User: The target is the ATP-dependent RNA helicase PRP5/DDX46/KHDC4 KH domain-containing protein from the 50 kb inversion clade.

Target sequence: MGEHYEGELEINDFPLNARWKVTHKETLGPISEWTGAAITTRGQFFPSGKVPGPGDRKLYLFIQGPTEQSVNRAKAELKRVLEDITNPN

Starting antibody Fv, numbered sequentially along each chain: VH: EVQLVESGGGLVQPGGSLRLSCAASGFTISSAFMHWVRQAPGKGLEWVAYISARRGYTSYADSVKGRFTISADTSKNTAYLQMNSLRAEDTAVYYCARTLFPSGRAKILDYWGQGTLVTVSS VL: DIQMTQSPSSLSASVGDRVTITCRASQSIFNDLAWYQQKPGKAPKLLIYSASSLRSGVPSRFSGSRSGTDFTLTISSLQPEDFATYYCQQTLRRRKTFGQGTKVEIK

A model of the two together, with the target as the first chain:
Amino acid sequence: MGEHYEGELEINDFPLNARWKVTHKETLGPISEWTGAAITTRGQFFPSGKVPGPGDRKLYLFIQGPTEQSVNRAKAELKRVLEDITNPN
Amino acid sequence: EVQLVESGGGLVQPGGSLRLSCAASGFTISSAFMHWVRQAPGKGLEWVAYISARRGYTSYADSVKGRFTISADTSKNTAYLQMNSLRAEDTAVYYCARTLFPSGRAKILDYWGQGTLVTVSS
Amino acid sequence: DIQMTQSPSSLSASVGDRVTITCRASQSIFNDLAWYQQKPGKAPKLLIYSASSLRSGVPSRFSGSRSGTDFTLTISSLQPEDFATYYCQQTLRRRKTFGQGTKVEIK
């Protein structure tokens, strides 16, 4: 248990291209190296108007790190990726 | 002791190219993130780019993206900044600096070089 | 990008004065804030990291603090060697941003 700080970032309601980019290994590798956090995709995608069943969750990124700062930095980097795609220049 | 020595600055015309070098000693650059930070005459500090010398991952400031390329040669313990399509606003002293790779509490620039001047002028 | 706004842009002070410089982040950066000192013709030097931690060898008259997104660098009793320009920097994201600097001048 080297990672004992956790964070989550819900991504379900972002556009497909944003969800794709933020889960792609070429995006996640540099972020994980810089921050020391591990980032995994959890839950499942639910289209607008659908509600998750019991025990199900909307699509999110699960972030684990050895320090609170590691998790905070990873979340900040992931938010920047989402912002860059949804608010291009 | 840690030292960073920049070189390669000079006078260049707009649209020209220059390559800066940052020779490191007292540590191996594969244990660090290497950065370039610039300072226009009389102005503040502007971060330019970083590289993970170990993995080759990079990121750039929007103002230089597509024109500048940061690279590293671990066998020479040196980082580089290739600057293409230079503009007058790129005129600055260019510093290299490091962040130690092992995850510490801070992602700071703990050692800086002396800087090298790049002047872009007709 | 995360904007860092420093104030004042310059100040005049006498040796022995208490000096404070503030830096405001445009969004939460937690304690991921560094302070640098730069003298003319020299590279910046790290003074403080993680908002309030002094780098080894930095005199104890320097201190840093945080209140929300507002950060303060304090020099409790200004010395002749402290006349310089001071920069804050967010260290939350890989894309680093600096405040515009605060020049501390002799009165």

Expert: All structures and binding changes here are computed predictions, unconfirmed by measurement.

User: After VL L92→H, how well does the antibody bind?

Expert: Probably far less well. VL L92, in CDR-L3, rests against target helix residues N72, R73 and A76, and the mutant has no reliable bound position. Polar histidine may be a poor substitute for leucine's nonpolar packing.

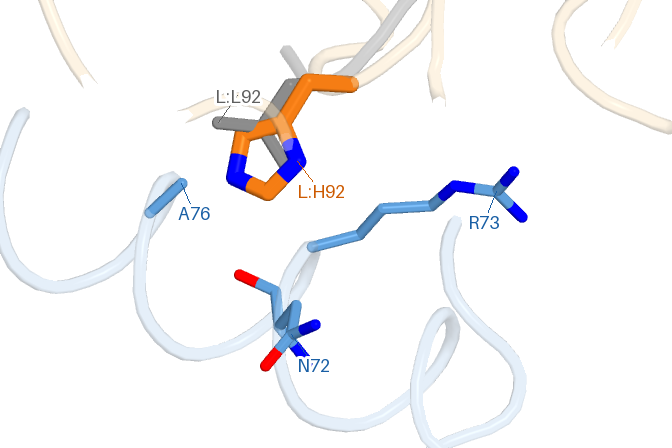
VL L92→H is overlaid on the earlier pose near target N72, R73 and A76, with the old side chain gray, the new orange and target residues blue. Each close-up shows one of several predicted models, with close polar atoms joined by dashes; the text follows the consensus of the predictions, so the two can differ.

User: Would you expect VH A106→W + VL F30→S to loosen the hold?

Expert: Yes, the predicted hold loosens greatly. VH A106 in CDR-H3 only grazes target R73, while VL F30 in CDR-L1 lies against target N72. The mutant cannot be placed with confidence. Tryptophan may crowd the interface, or serine may give up useful packing, but their effects cannot be separated.

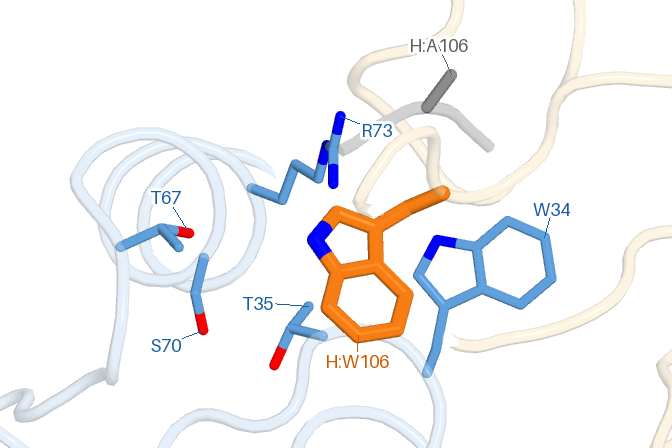
VH A106→W is overlaid on the earlier pose near target W34, T35 and R73.

User: Does VH Y57→E sacrifice binding strength?

Expert: Yes, much of the predicted strength goes. The CDR-H2 tyrosine covers target G29, P30 and E33, and no convincing complex emerges with glutamate. Losing the ring and bringing a negative charge near target E33 could both hurt.

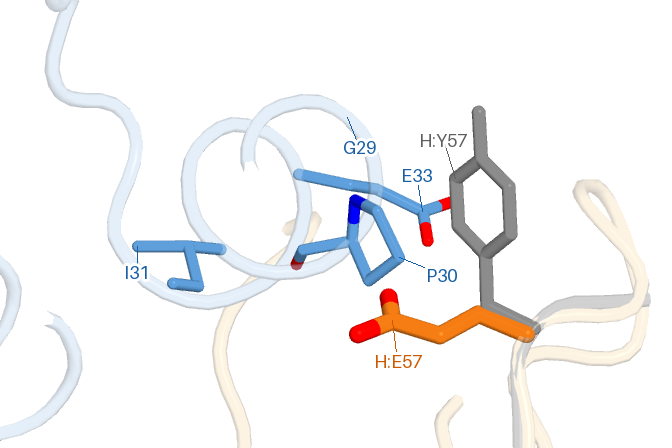
VH Y57→E is overlaid on the earlier pose near target G29, P30 and E33.

User: Tell me plainly whether VH G104→L helps or harms.

Expert: It harms predicted binding severely. This CDR-H3 glycine has only a glancing contact with target R73, and the mutant's placement is uncertain. The contacts don't explain so large a loss.

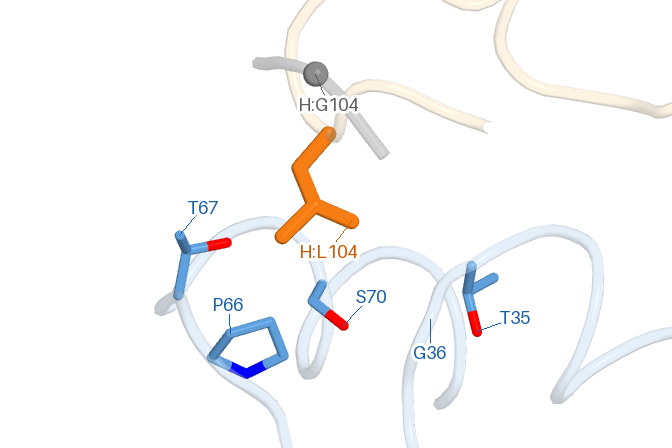
VH G104→L is shown with target T35, G36, P66 and T67.

User: How well does it bind after VH Y57→D?

Expert: Probably much less well. Like glutamate, aspartate removes the ring lying across target G29, P30 and E33, and leaves no dependable binding arrangement. Both acids fare badly, which suggests that lost packing or charge repulsion matters more than their length.

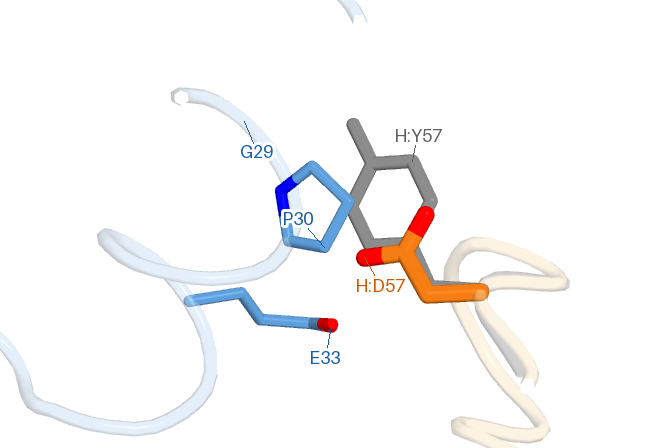
VH Y57→D is overlaid on the earlier pose beside target G29, P30 and E33.

User: Would VL R95→P loosen the hold?

Expert: Yes, it is expected to loosen sharply. This CDR-L3 arginine leans on target R80 despite their like charges, and the mutant has no clear docking position. Proline may remove useful packing or constrain the loop unfavorably.

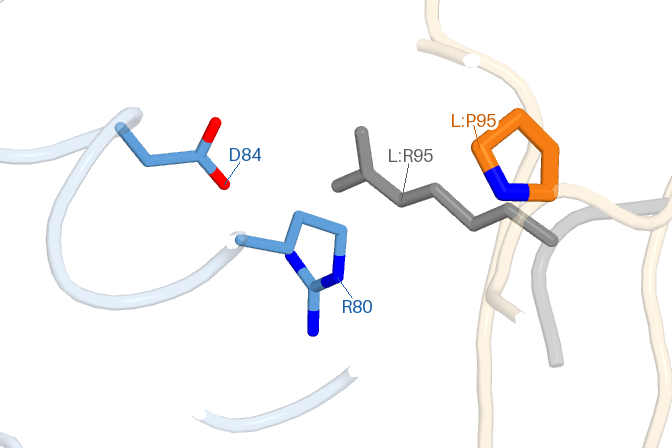
VL R95→P is overlaid on the earlier pose near target R80 and D84.

User: Does VL R93→T sacrifice strength?

Expert: No, predicted strength improves, making this the best design so far. The CDR-L3 arginine touches target A76 and R80, hydrogen-bonds to the A76 backbone and forms a salt bridge with target E83. Threonine simply sits against target A76 and E77. Less positive charge near target R80 may outweigh the lost bonds.

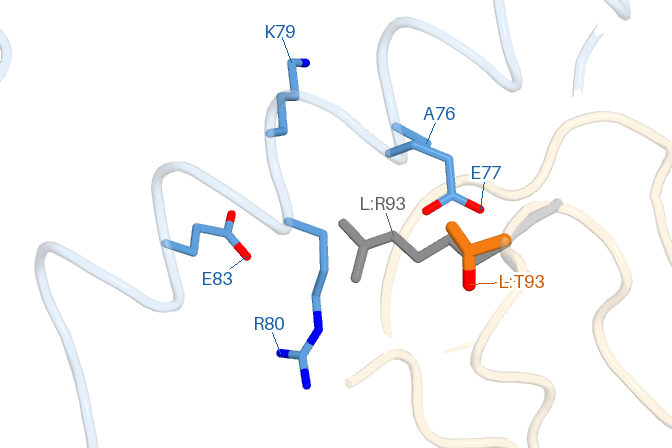
VL R93→T is shown with target A76, E77, R80 and E83.

User: Does adding VH R54→D help or harm?

Expert: It does great harm to predicted binding. In the best design so far, this CDR-H2 arginine forms a salt bridge with target E33. The mutant cannot be reliably positioned, plausibly because reversing the charge turns attraction into repulsion.

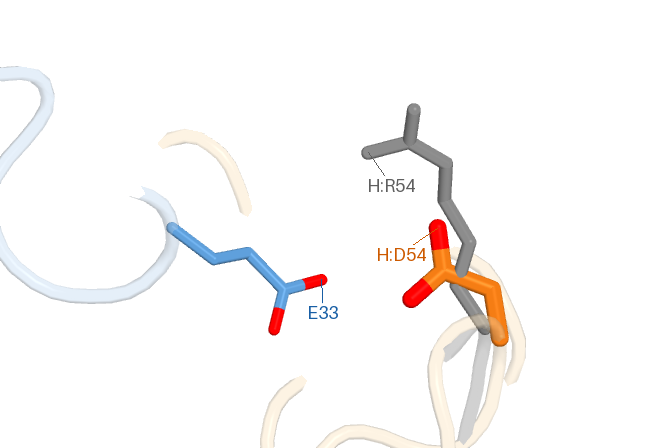
VH R54→D is overlaid on the earlier pose beside target E33.

User: After VH S52→L + VH R55→L, how well does it bind?

Expert: Probably far worse. Both CDR-H2 residues meet target E33, serine through a hydrogen bond and arginine through packing. No trustworthy complex emerges with the leucines. Their nonpolar side chains likely suit this acidic spot poorly, though neither can be blamed individually.

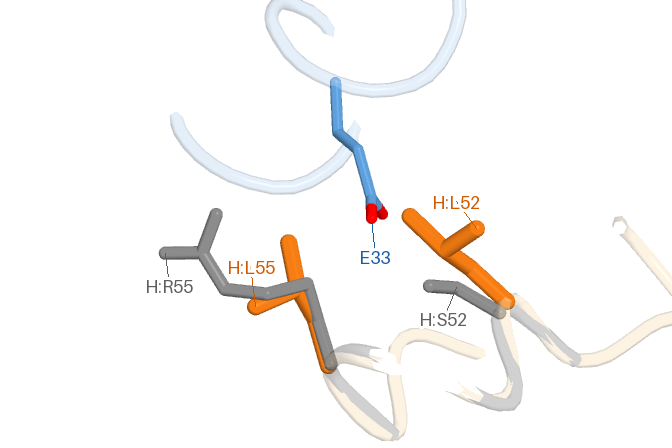
VH S52→L + VH R55→L is overlaid on the earlier pose around target E33.

User: With VL T93 in place, would you expect VL R95→P to loosen the hold?

Expert: Yes, the modelled hold loosens. Here the arginine both touches target R80 and forms a salt bridge with target D84, whereas proline hardly reaches R80. VH S103 gains a hydrogen bond to the target E33 backbone, apparently too little to compensate.

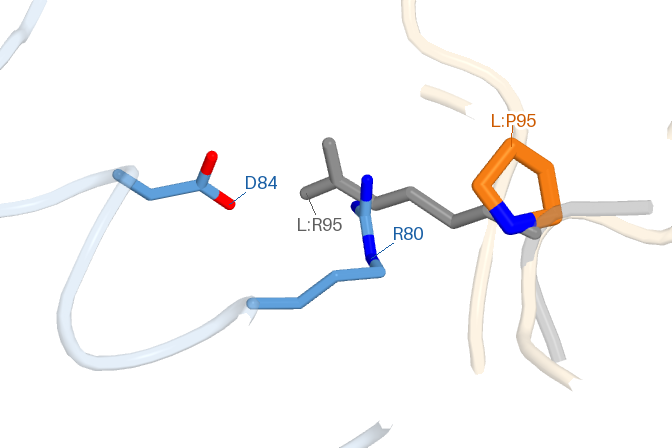
VL R95→P is shown with target R80 and D84.

User: Does VL D32→L sacrifice strength?

Expert: No, predicted strength is roughly preserved. The CDR-L1 aspartate's salt bridge with target R73 gives way to leucine packing against target Q69 and R73. The backbones of VH A106 and VL T91 also gain hydrogen bonds to that arginine, perhaps balancing the loss. The mutation is not carried forward.

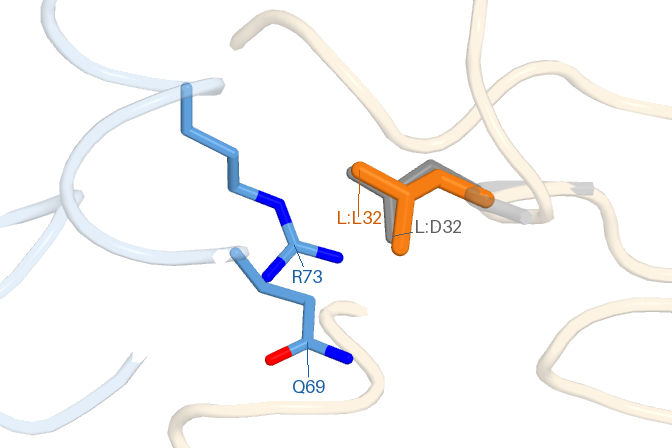
VL D32→L is shown with target Q69 and R73.

User: Tell me plainly whether VL K96→F helps or harms.

Expert: It helps predicted binding and joins the best design so far. Both side chains at this CDR-L3 position contact target W34, but phenylalanine likely suits the tryptophan better, offering an aromatic surface without burying a charge. VH T99 also gains contact with target W34, and VH S103 hydrogen-bonds to the target E33 backbone.

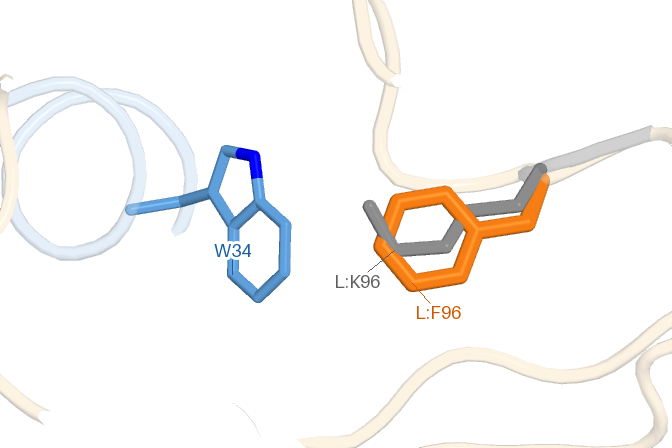
VL K96→F is shown with target W34.

User: How well does it bind after VH Y50→F + VL F96→W?

Expert: Probably far less well. These CDR-H2 and CDR-L3 positions touch target W34 before and after. However, VH T99 loses target W34 and VL T93 loses target E77, while VH F101 gains contact with target E33 and VL L92 with target N72. The larger ring or the missing hydroxyl may shift the fit, but the paired change cannot show which.

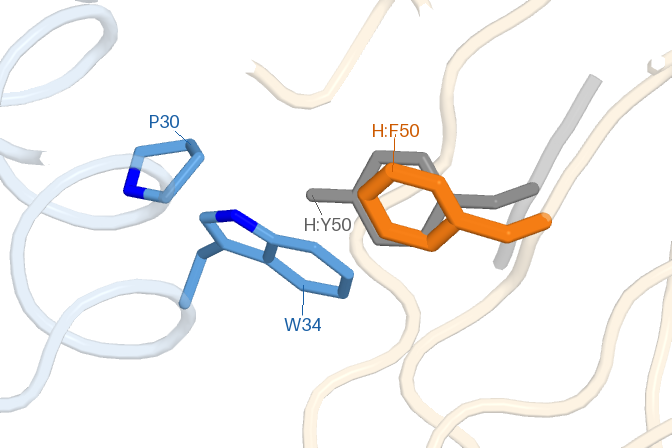
VH Y50→F is shown with target P30 and W34.

User: Would VH G104→Y + VH K107→V loosen the hold?

Expert: No, the predicted hold tightens, and both mutations are kept. Glycine only skims target T35, T67 and R73, whereas tyrosine settles against target loop residues G36 and P66. Lysine touches target W34 and R73 and hydrogen-bonds to the W34 backbone, while valine makes no lasting contact.

Nearby, VH S103 moves its hydrogen bond from the backbone of target E33 to that of W34, and both it and VH I108 now pack against that tryptophan. VH Y50 loses contact with target W34, and VH R105 loses its backbone hydrogen bond to target R73. CDR-H3 seems to rearrange favorably, though neither mutation can take the credit alone.

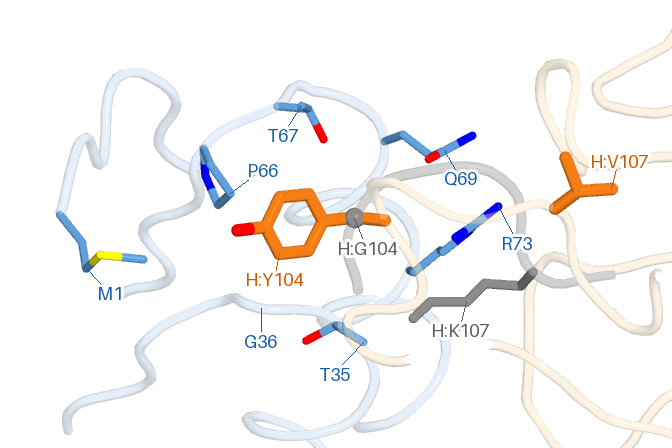
VH G104→Y + VH K107→V is shown with target T35, G36, P66, T67 and R73.

User: Does VH T99→D sacrifice strength?

Expert: Yes, computed strength falls. The CDR-H3 threonine rests against target W34, which aspartate scarcely reaches. VH H35 and VH I108 also lose that tryptophan, and VL T93 loses target E77. A charge probably disturbs the close packing around the ring.

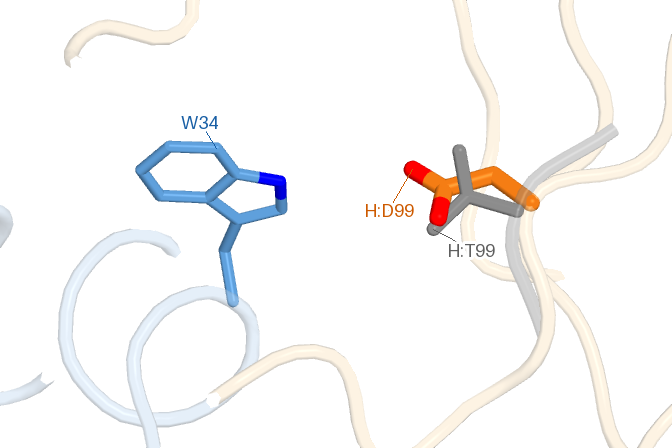
VH T99→D is shown with target W34.

User: Which design is best overall?

Expert: The one carrying VH G104→Y + VH K107→V + VL R93→T + VL K96→F. It is predicted to bind far better than the starting antibody, with a confidently modelled interface.

Final sequence: VH: EVQLVESGGGLVQPGGSLRLSCAASGFTISSAFMHWVRQAPGKGLEWVAYISARRGYTSYADSVKGRFTISADTSKNTAYLQMNSLRAEDTAVYYCARTLFPSYRAVILDYWGQGTLVTVSS VL: DIQMTQSPSSLSASVGDRVTITCRASQSIFNDLAWYQQKPGKAPKLLIYSASSLRSGVPSRFSGSRSGTDFTLTISSLQPEDFATYYCQQTLTRRFTFGQGTKVEIK

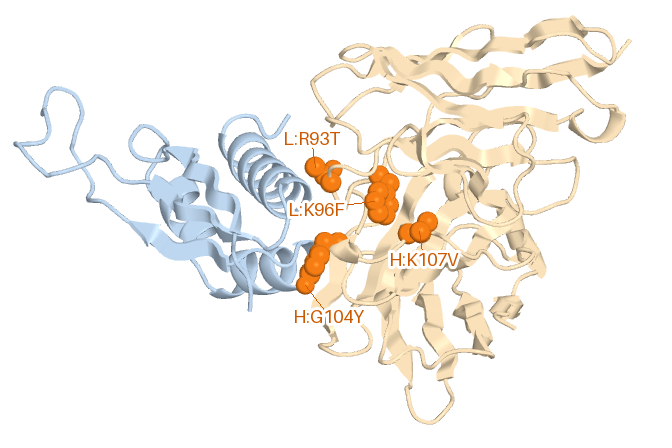
The final complex shows the target in pale blue and the antibody in pale orange, with mutated side chains as orange spheres.

User: What does this target want from a binder?

Expert: The predictions favor aromatic and other uncharged side chains around target W34, supplied by VH F33, H35, T99, S103 and I108, and VL F96. At target E33, they favor polar or positive partners, VH S52, R54 and R55, alongside the VH Y57 ring.

Along the target helix from N72 to D84, they favor nonpolar packing from VL L92, a small neutral residue like VL T93, and VL R95 reaching target D84. VL R94 pairs with target E77 but is untested, while VL position 32 tolerates aspartate or leucine. VH Y104, together with VH V107, extends the interface to the target's loops.

They argue against acids at VH 54, 57 and 99, histidine at VL 92, proline at VL 95 and leucine alone at VH 104. The pairs VH A106→W + VL F30→S, VH S52→L + VH R55→L and VH Y50→F + VL F96→W are also disfavored.